# An antibody Fv against an Acinetobacter GspH/FimT family protein

The surface this antibody covers on its target, a GspH/FimT family protein from Acinetobacter, is a patch of short strands and loops rich in lysine, arginine and exposed backbone. All structures and binding effects here are computed estimates, and none has been tested experimentally.

Target sequence: MQKQEFRSIHPMIQQHISYARSQALARRTTVVICSSESFVQCEKNKWHKGMIIFTDRNKNKQIDDGELILLKTEKKINYGSLTWIGSASSRDVITLQGDTGLPRGSPGSFYYCGHHNFDNNTRYKIGRMATLNKETTEKC

Starting Fv: VH: QVQLQHSGGGLEQPGGSLRISCAASGFTISDYYMSWVRQAPGKGLQWVSTISSDGLITHYADSVRGRFTVSRDTSKNMVYLQMNSLRVEDTALYYCVKEDNNTAFWGQGTLVTVSS VL: DIQMTQSPATLSVSPGETVTLSCRASQSTDSYPAWYRHKAGQAPMILVSGDGILASGAPARFSGSGYGTEFTLTITSLQSEDFAVYYCLQDGSESQTFGQGTKVEVK

Co-folded model of the target and the binder:
Amino acid sequence: MQKQEFRSIHPMIQQHISYARSQALARRTTVVICSSESFVQCEKNKWHKGMIIFTDRNKNKQIDDGELILLKTEKKINYGSLTWIGSASSRDVITLQGDTGLPRGSPGSFYYCGHHNFDNNTRYKIGRMATLNKETTEKC
Amino acid sequence: QVQLQHSGGGLEQPGGSLRISCAASGFTISDYYMSWVRQAPGKGLQWVSTISSDGLITHYADSVRGRFTVSRDTSKNMVYLQMNSLRVEDTALYYCVKEDNNTAFWGQGTLVTVSS
Amino acid sequence: DIQMTQSPATLSVSPGETVTLSCRASQSTDSYPAWYRHKAGQAPMILVSGDGILASGAPARFSGSGYGTEFTLTITSLQSEDFAVYYCLQDGSESQTFGQGTKVEVK
């Protein structure tokens, strides 16, 4: 059960980054990924419940009138936590630029931390070229 | 209105310990990253530590790692910096910072002096 | 660690001028630098966030730009409150590094 949940994290993150990048390029607009359990607006620290991807034409990192929610993904993480750790400009969101499809200005990592003494706590770093690298971590 | 009220600053000797605090009002600290930044007399700004909005991940500057611990009490809406093994170079005005994606709000700071 | 080197160290200018402050990163970064204004006796104020966008509540006369490892803050029509020290910040997800500052003072 925890192993299955853990194994699902990497492909989920990769799929969302790839989708958001392709949408930003296709639409030539900023696209934002954020956590949400309501699926109508960004809500802080809900990565274990779900996420949304939306167009952000005015670059305010919020869903405004006339901006589209492109994807809603429910996620039920029960055996650990999933935390996004970004820079000061990306504390709660991941932004993909419309001109390059890249997350410049949104450096960060997801951390999957298992309950108790899970020995495979993992950091998923998102680089400036939208590559996803993982490594075990003691930061949990 | 967002406010960050600092307390706990003062004079300590090298090798001593001190805990400084930041009381938040006008927002819930569990929704935001909170950071400590310091400025030594006559010097520029130096980032010290950050705690994530869910409290699970902390980061420290190399100069304080292993000596300082950032923490919080969400029931009191407080952020703390426990400073152990203090050194003269830790003398500074310490700011508590509320962070969001496009904004940062800084408190007025509390002075920590480390001298014999 | 990425070092941020600011220039000039001090800039003497008159109100109403347009000024450009420089910041150079020691290596490529994942973000643009954030920019802060720090007036004596006040808390620092963010002007431009690490995504290159004007920070919420910052005056529109401030703008950040940059290419590669070289970045600038432009202040158009400098106001009396702009005589202060300016910092660029390498805005990383696991660490942050301020430049040493540029003092902007009245000529």

Binder residues carry HC or LC, for heavy or light chain, and are numbered sequentially along each chain; bare residue names belong to the target. Each round starts from the best design so far and is judged against it.

## The R104 loop and K61

In round 1, LC D30G/Y32D is predicted to bind the target more tightly. In CDR-L1, LC D30 lies against P107 and R128, whereas the glycine hydrogen-bonds to G105, backbone to backbone. LC Y32 only packs against R104, while the aspartate forms a salt bridge with it. Either change could account for the gain, and both carry forward.

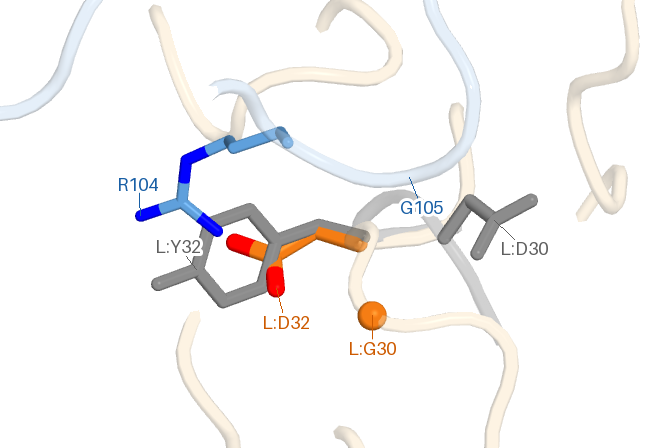
LC D30G/Y32D near R104 and G105, with the old binder overlaid on the new pose, old side chains gray, new ones orange and target residues blue. These views use one predicted model apiece and draw its polar contacts as dashes; the text counts only contacts that most of the models share.

Once HC N101Y and LC D51E are made in round 2, the binder is expected to grip more loosely. The CDR-H3 tyrosine keeps K61 but trades hydrogen bonds to the R91 and D92 backbone for one to the K59 backbone, and HC N102 loses its bond to K61. The CDR-L2 glutamate preserves the K61 salt bridge and touches R104. The lost bonds may outweigh the additions, and the pair is dropped.

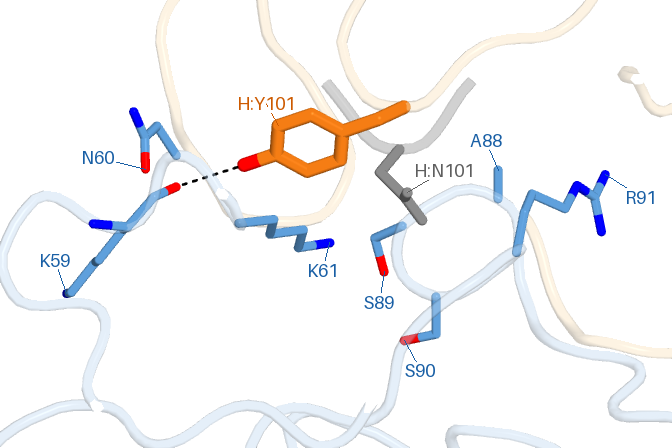
HC N101Y beside K59, K61 and R91.

## The strand around G86 and its neighbors

Modeling of round 3 suggests that HC Y32T with LC S93T loses affinity. In CDR-H1, the ring of HC Y32 rests against K44, which threonine hardly reaches. In CDR-L3, LC T93 keeps G86 and exchanges S87 for G108. Lost lysine packing is the likelier cost, and neither mutation stays.

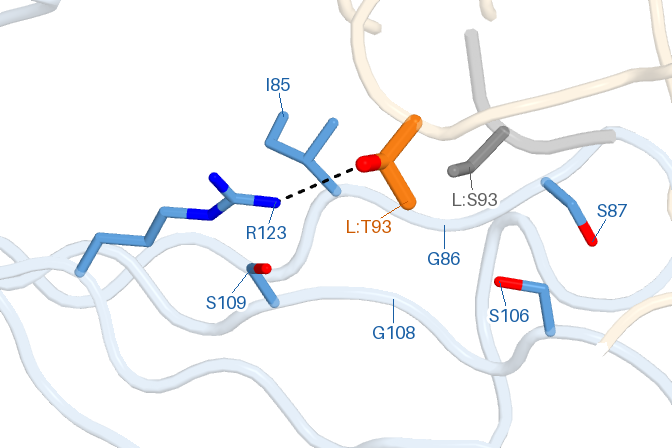
LC S93T near G86, S87 and G108.

With HC Y33T and LC G30S in place, round 4 is predicted to bind far worse. HC Y33 hydrogen-bonds to the G86 backbone and leans on R91, a span threonine probably cannot cover, and LC G30 supplies the bond to G105. The variant has no reliable pose from which to read new contacts, and is set aside.

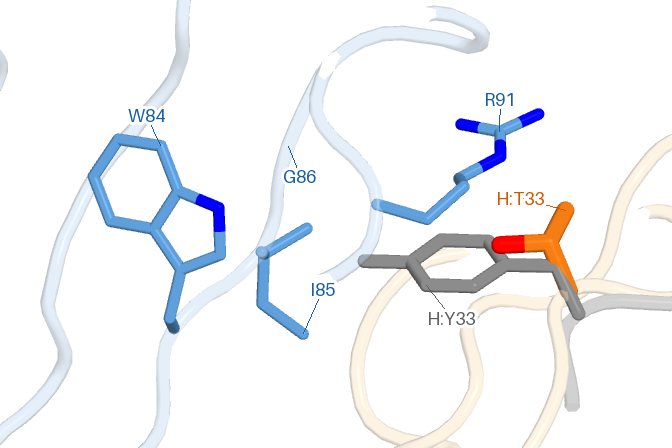
HC Y33T, overlaid on the earlier design's pose, near G86 and R91.

In round 5, HC D54Y/E99Y sharply lowers computed binding. HC D54 in CDR-H2 gives up its hydrogen bond to T83, and the tyrosine finds no stable partner. HC E99 in CDR-H3 surrenders its R91 salt bridge for packing against A88. A new bond from the HC D31 backbone to R91 apparently cannot compensate, and both mutations are discarded.

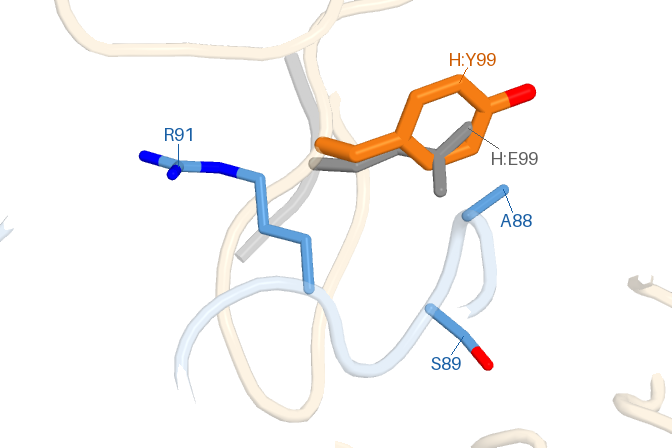
HC E99Y beside A88, S89 and R91.

## Light-chain contacts from A88 to R128

When round 6 introduces HC D54N and LC D32E/G50R, the modeled complex is tighter. LC G50 in CDR-L2 only grazes S89; the arginine lies along A88 and S89, its backbone bonding to R104. LC E32 keeps the R104 salt bridge, LC D51 gains one, and the LC S28 backbone bonds to R128.

On the heavy chain, HC N54 loses the T83 bond and HC S53 its bond to N45, though HC S52 now meets I85. The richer light-chain network seems to outweigh those losses, and all three mutations carry forward.

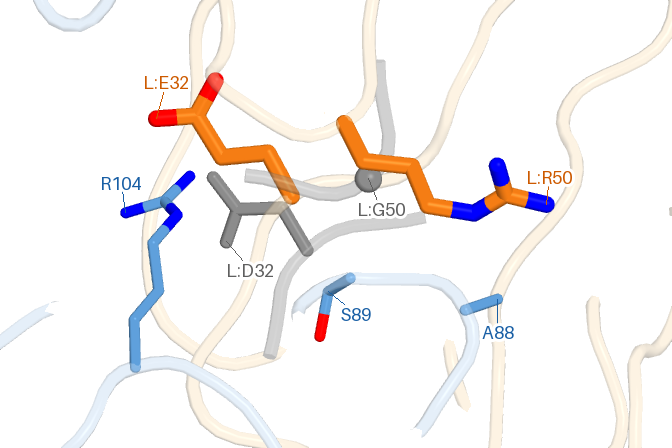
LC D32E/G50R near A88, S89 and R104.

Round 7, LC G92F/S93W, is predicted to bind more tightly. Both small CDR-L3 residues merely brush S87 and S106. The phenylalanine now rests on R128, while the tryptophan spreads across S106, P107, K125, G127 and R128 and bonds to S106 through its backbone. Flat rings suit proline, glycine and the aliphatic stems of basic residues, which plausibly explains the gain. This becomes the best design so far.

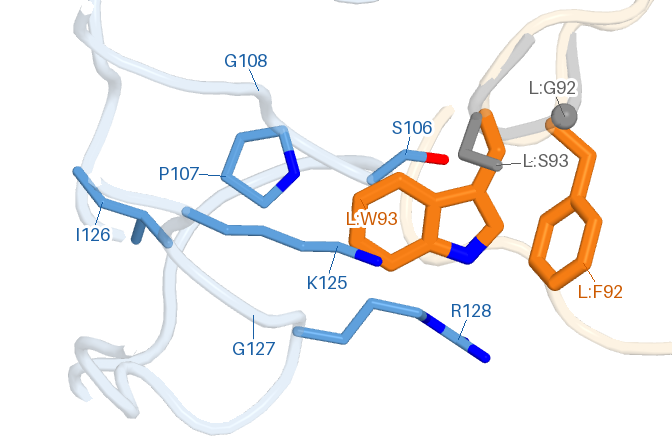
LC G92F/S93W against S106, P107, K125, G127 and R128.

## C140 and the CDR-L1 edge

With HC L56Y and LC T29K in round 8, the binder is expected to grip much more loosely. The CDR-H2 tyrosine touches C140 as the leucine does. LC T29 only skims the target, and the lysine adds a backbone bond to R128. However, LC S31 loses S89 and R104, and LC D91 loses its bond to the S89 backbone. The mutations may unsettle the light-chain loops, and are not kept.

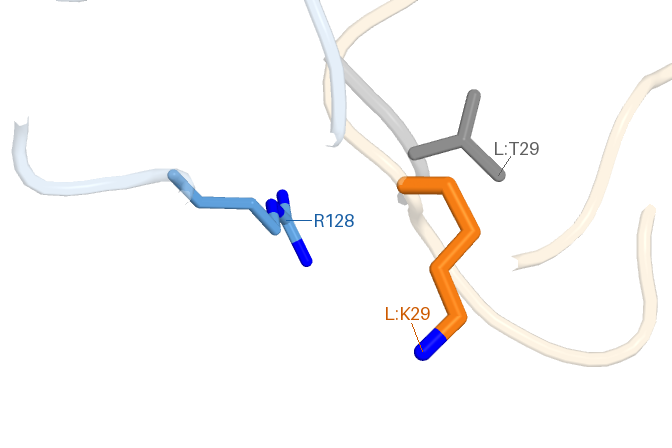
LC T29K beside R128.

Modeling of round 9 suggests a large loss of affinity with HC L56Q/N101R and LC G30T. The original residues contact C140, K61 and G105, respectively, but no dependable pose emerges for the variant. Arginine beside K61 could be repelled, and threonine may not fit where glycine does. All three are dropped.

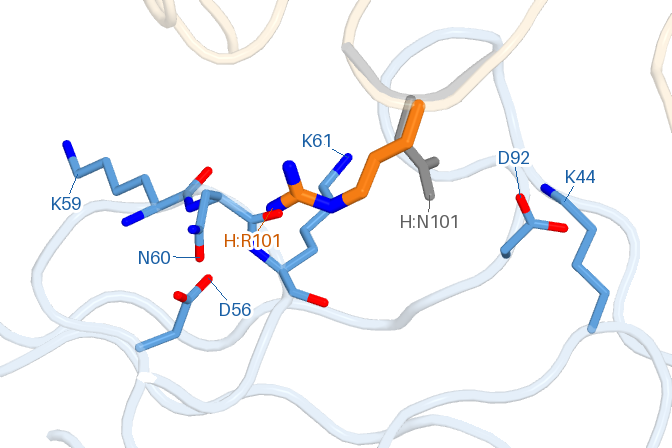
HC N101R, overlaid on the earlier design's pose, near K44, K59 and K61.

## The charged and polar center

With LC S31D/D51A in place, round 10 is predicted to bind far worse. LC D31 keeps the serine's bond to S89 but not its packing against R104. Alanine removes the LC D51 salt bridges to K61 and R104. Bonds from LC G30 to G105, LC R50 to R104 and LC D91 to S87 also vanish, though HC S30 gains one to N45. LC D51 may help organize this region, and the pair is abandoned.

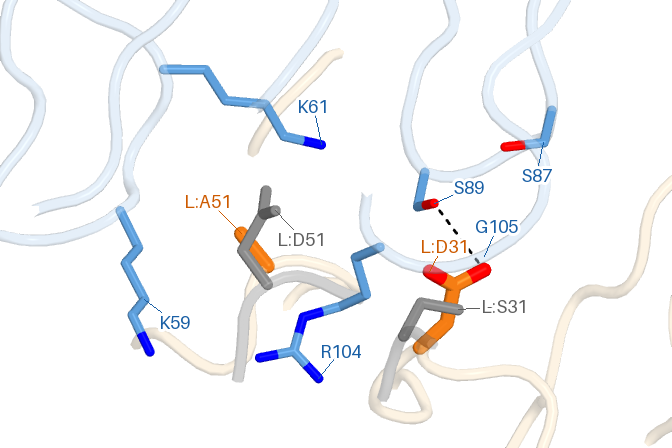
LC S31D/D51A near K61, S89 and R104.

In round 11, HC D100G with LC D51Y greatly lowers computed binding. HC D100 in CDR-H3 pairs with K44, and LC D51 with K61 and R104; neither replacement can form a salt bridge. The variant's placement is uncertain, so lost charge pairing is only an inference. Both aspartates stay.

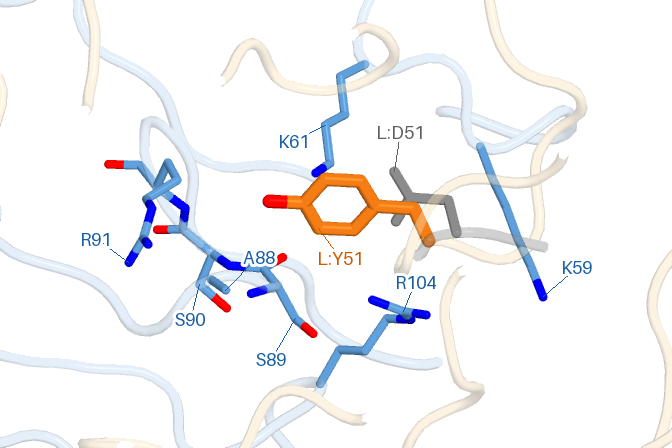
LC D51Y, overlaid on the earlier design's pose, near K61 and R104.

When round 12 introduces HC Y33S and LC I53Q/D91G, the modeled complex is far weaker. This removes the tyrosine at G86 and R91, the isoleucine against N60, and the CDR-L3 aspartate that hydrogen-bonds to S87 and S89. With no trustworthy pose, the loss cannot be apportioned, and nothing carries forward.

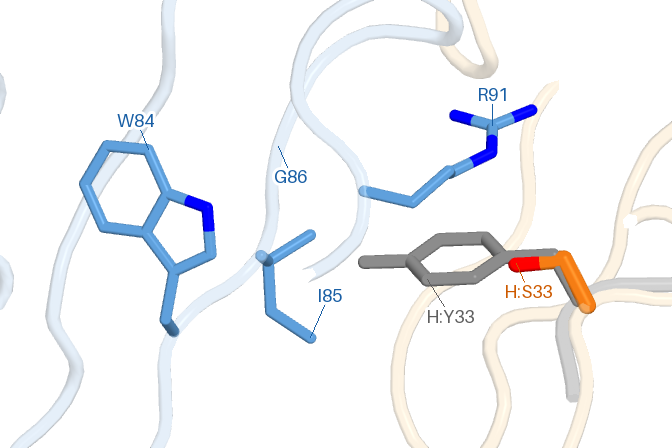
HC Y33S, overlaid on the earlier design's pose, near G86 and R91.

## Around S106 and R128

Round 13, LC S28V/T29W, is predicted to bind more loosely. Valine keeps the backbone bond to R128, and tryptophan packs against S106 and R128, which the threonine only skims. Yet LC S31 loses R104, as in round 8, suggesting that bulk at LC position 29 disturbs the loop. The pair is dropped.

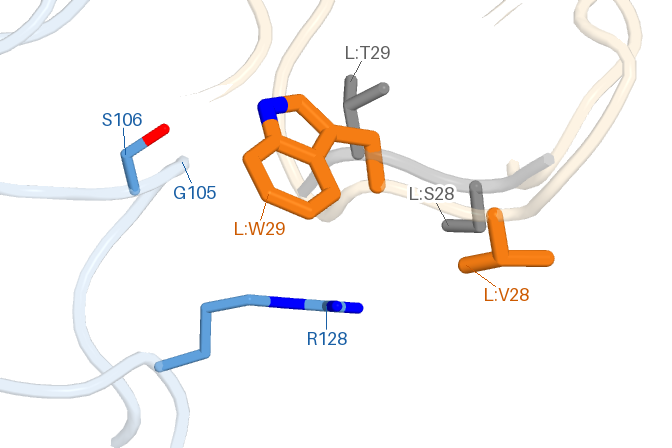
LC S28V/T29W beside G105, S106 and R128.

Once HC N54D/L56N and LC W93S are made in round 14, the expected grip is much looser. HC N54 contributes little direct contact, but HC L56 covers C140 and LC W93 the broad patch from P107 to R128. No convincing pose results. Losing the tryptophan is a plausible cause, and the set is discarded.

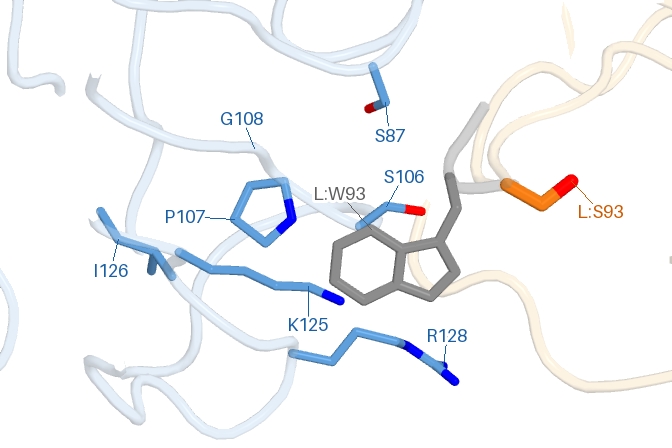
LC W93S, overlaid on the earlier design's pose, near S106, P107, K125 and R128.

## K44, the S87 loop and the rim

Modeling of round 15 suggests that HC D100S with LC D91F loses much affinity. The serine finds no lasting contact in place of the K44 salt bridge. The phenylalanine touches A88 but cannot reproduce the aspartate's bonds to S87 and S89. LC S31 also loses S89, and LC R50, while gaining a bond to the A88 backbone, comes close to the like-charged R91. Both sites appear to favor a carboxylate, and neither mutation stays.

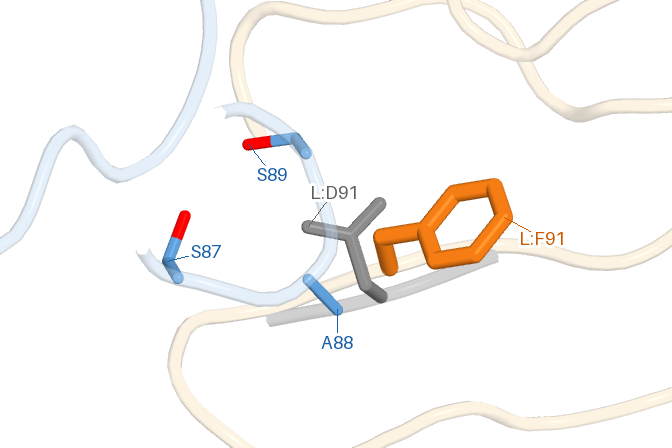
LC D91F beside S87, A88 and S89.

With LC G30D/W93S in place, round 16 is predicted to bind far worse. The aspartate gains a salt bridge to R128 but loses glycine's backbone bond to G105, and the serine holds none of the tryptophan's contacts. LC S28 and LC S31 lose their contacts too. The added charge pair seems a poor exchange, and the variant is set aside.

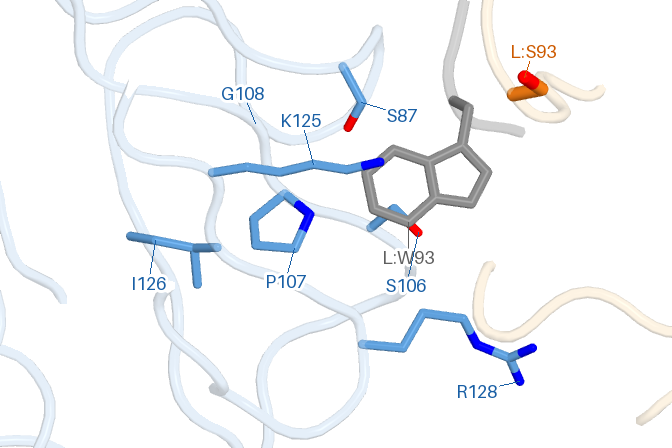
LC W93S near S106, P107, K125 and R128.

In round 17, HC D31E with LC S28G keeps computed binding about steady. Either acid in CDR-H1 only grazes K44 and N45, and the bond from LC position 28 to R128 survives, as expected of a backbone contact. The best design so far is unchanged.

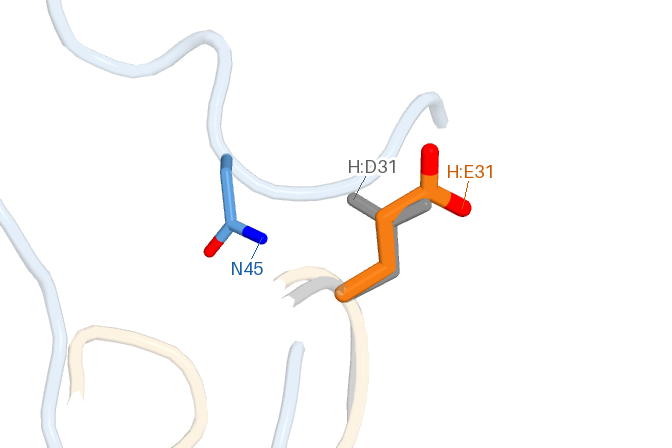
HC D31E beside N45.

## What this surface favors

The best design overall comes from round 7. It carries HC D54N and LC D30G/Y32E/G50R/G92F/S93W, has a confidently modeled interface, and is predicted to bind far better than the starting Fv.

Final Fv: VH: QVQLQHSGGGLEQPGGSLRISCAASGFTISDYYMSWVRQAPGKGLQWVSTISSNGLITHYADSVRGRFTVSRDTSKNMVYLQMNSLRVEDTALYYCVKEDNNTAFWGQGTLVTVSS VL: DIQMTQSPATLSVSPGETVTLSCRASQSTGSEPAWYRHKAGQAPMILVSRDGILASGAPARFSGSGYGTEFTLTITSLQSEDFAVYYCLQDFWESQTFGQGTKVEVK

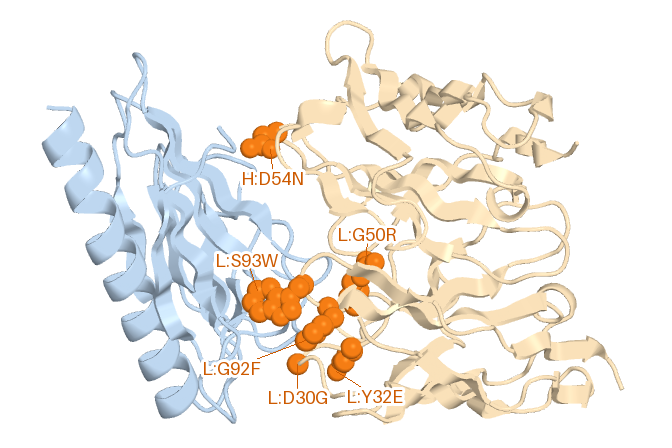
The whole final complex, with the target pale blue, the binder pale orange and side chains that differ from the start as orange spheres.

Every round combines mutations, so individual roles remain inferences. The predictions favor acids placed against the target's basic residues: HC E99 at R91, HC D100 at K44, and LC D51 between K61 and R104. The S87–S89 loop favors hydrogen bonding from LC D91 and LC S31, with the long LC R50 alongside.

Aromatic rings are favored at LC F92 and LC W93, over the patch from P107 to R128, and at HC Y32 and HC Y33, against K44 and the G86/R91 site. Aliphatic HC L56 and HC I57 cover C140, I85 and Y111, while glycine at LC position 30 appears to suit the approach to G105.

The predictions argue against shrinking those rings, neutralizing those acids, enlarging LC T29 or LC G30, or putting a bulky residue at HC N101. The side chains at HC position 31 and LC position 28 look more forgiving. Throughout, an added contact tends to disappoint when it comes at the expense of the light-chain network around S89, R104 and G105.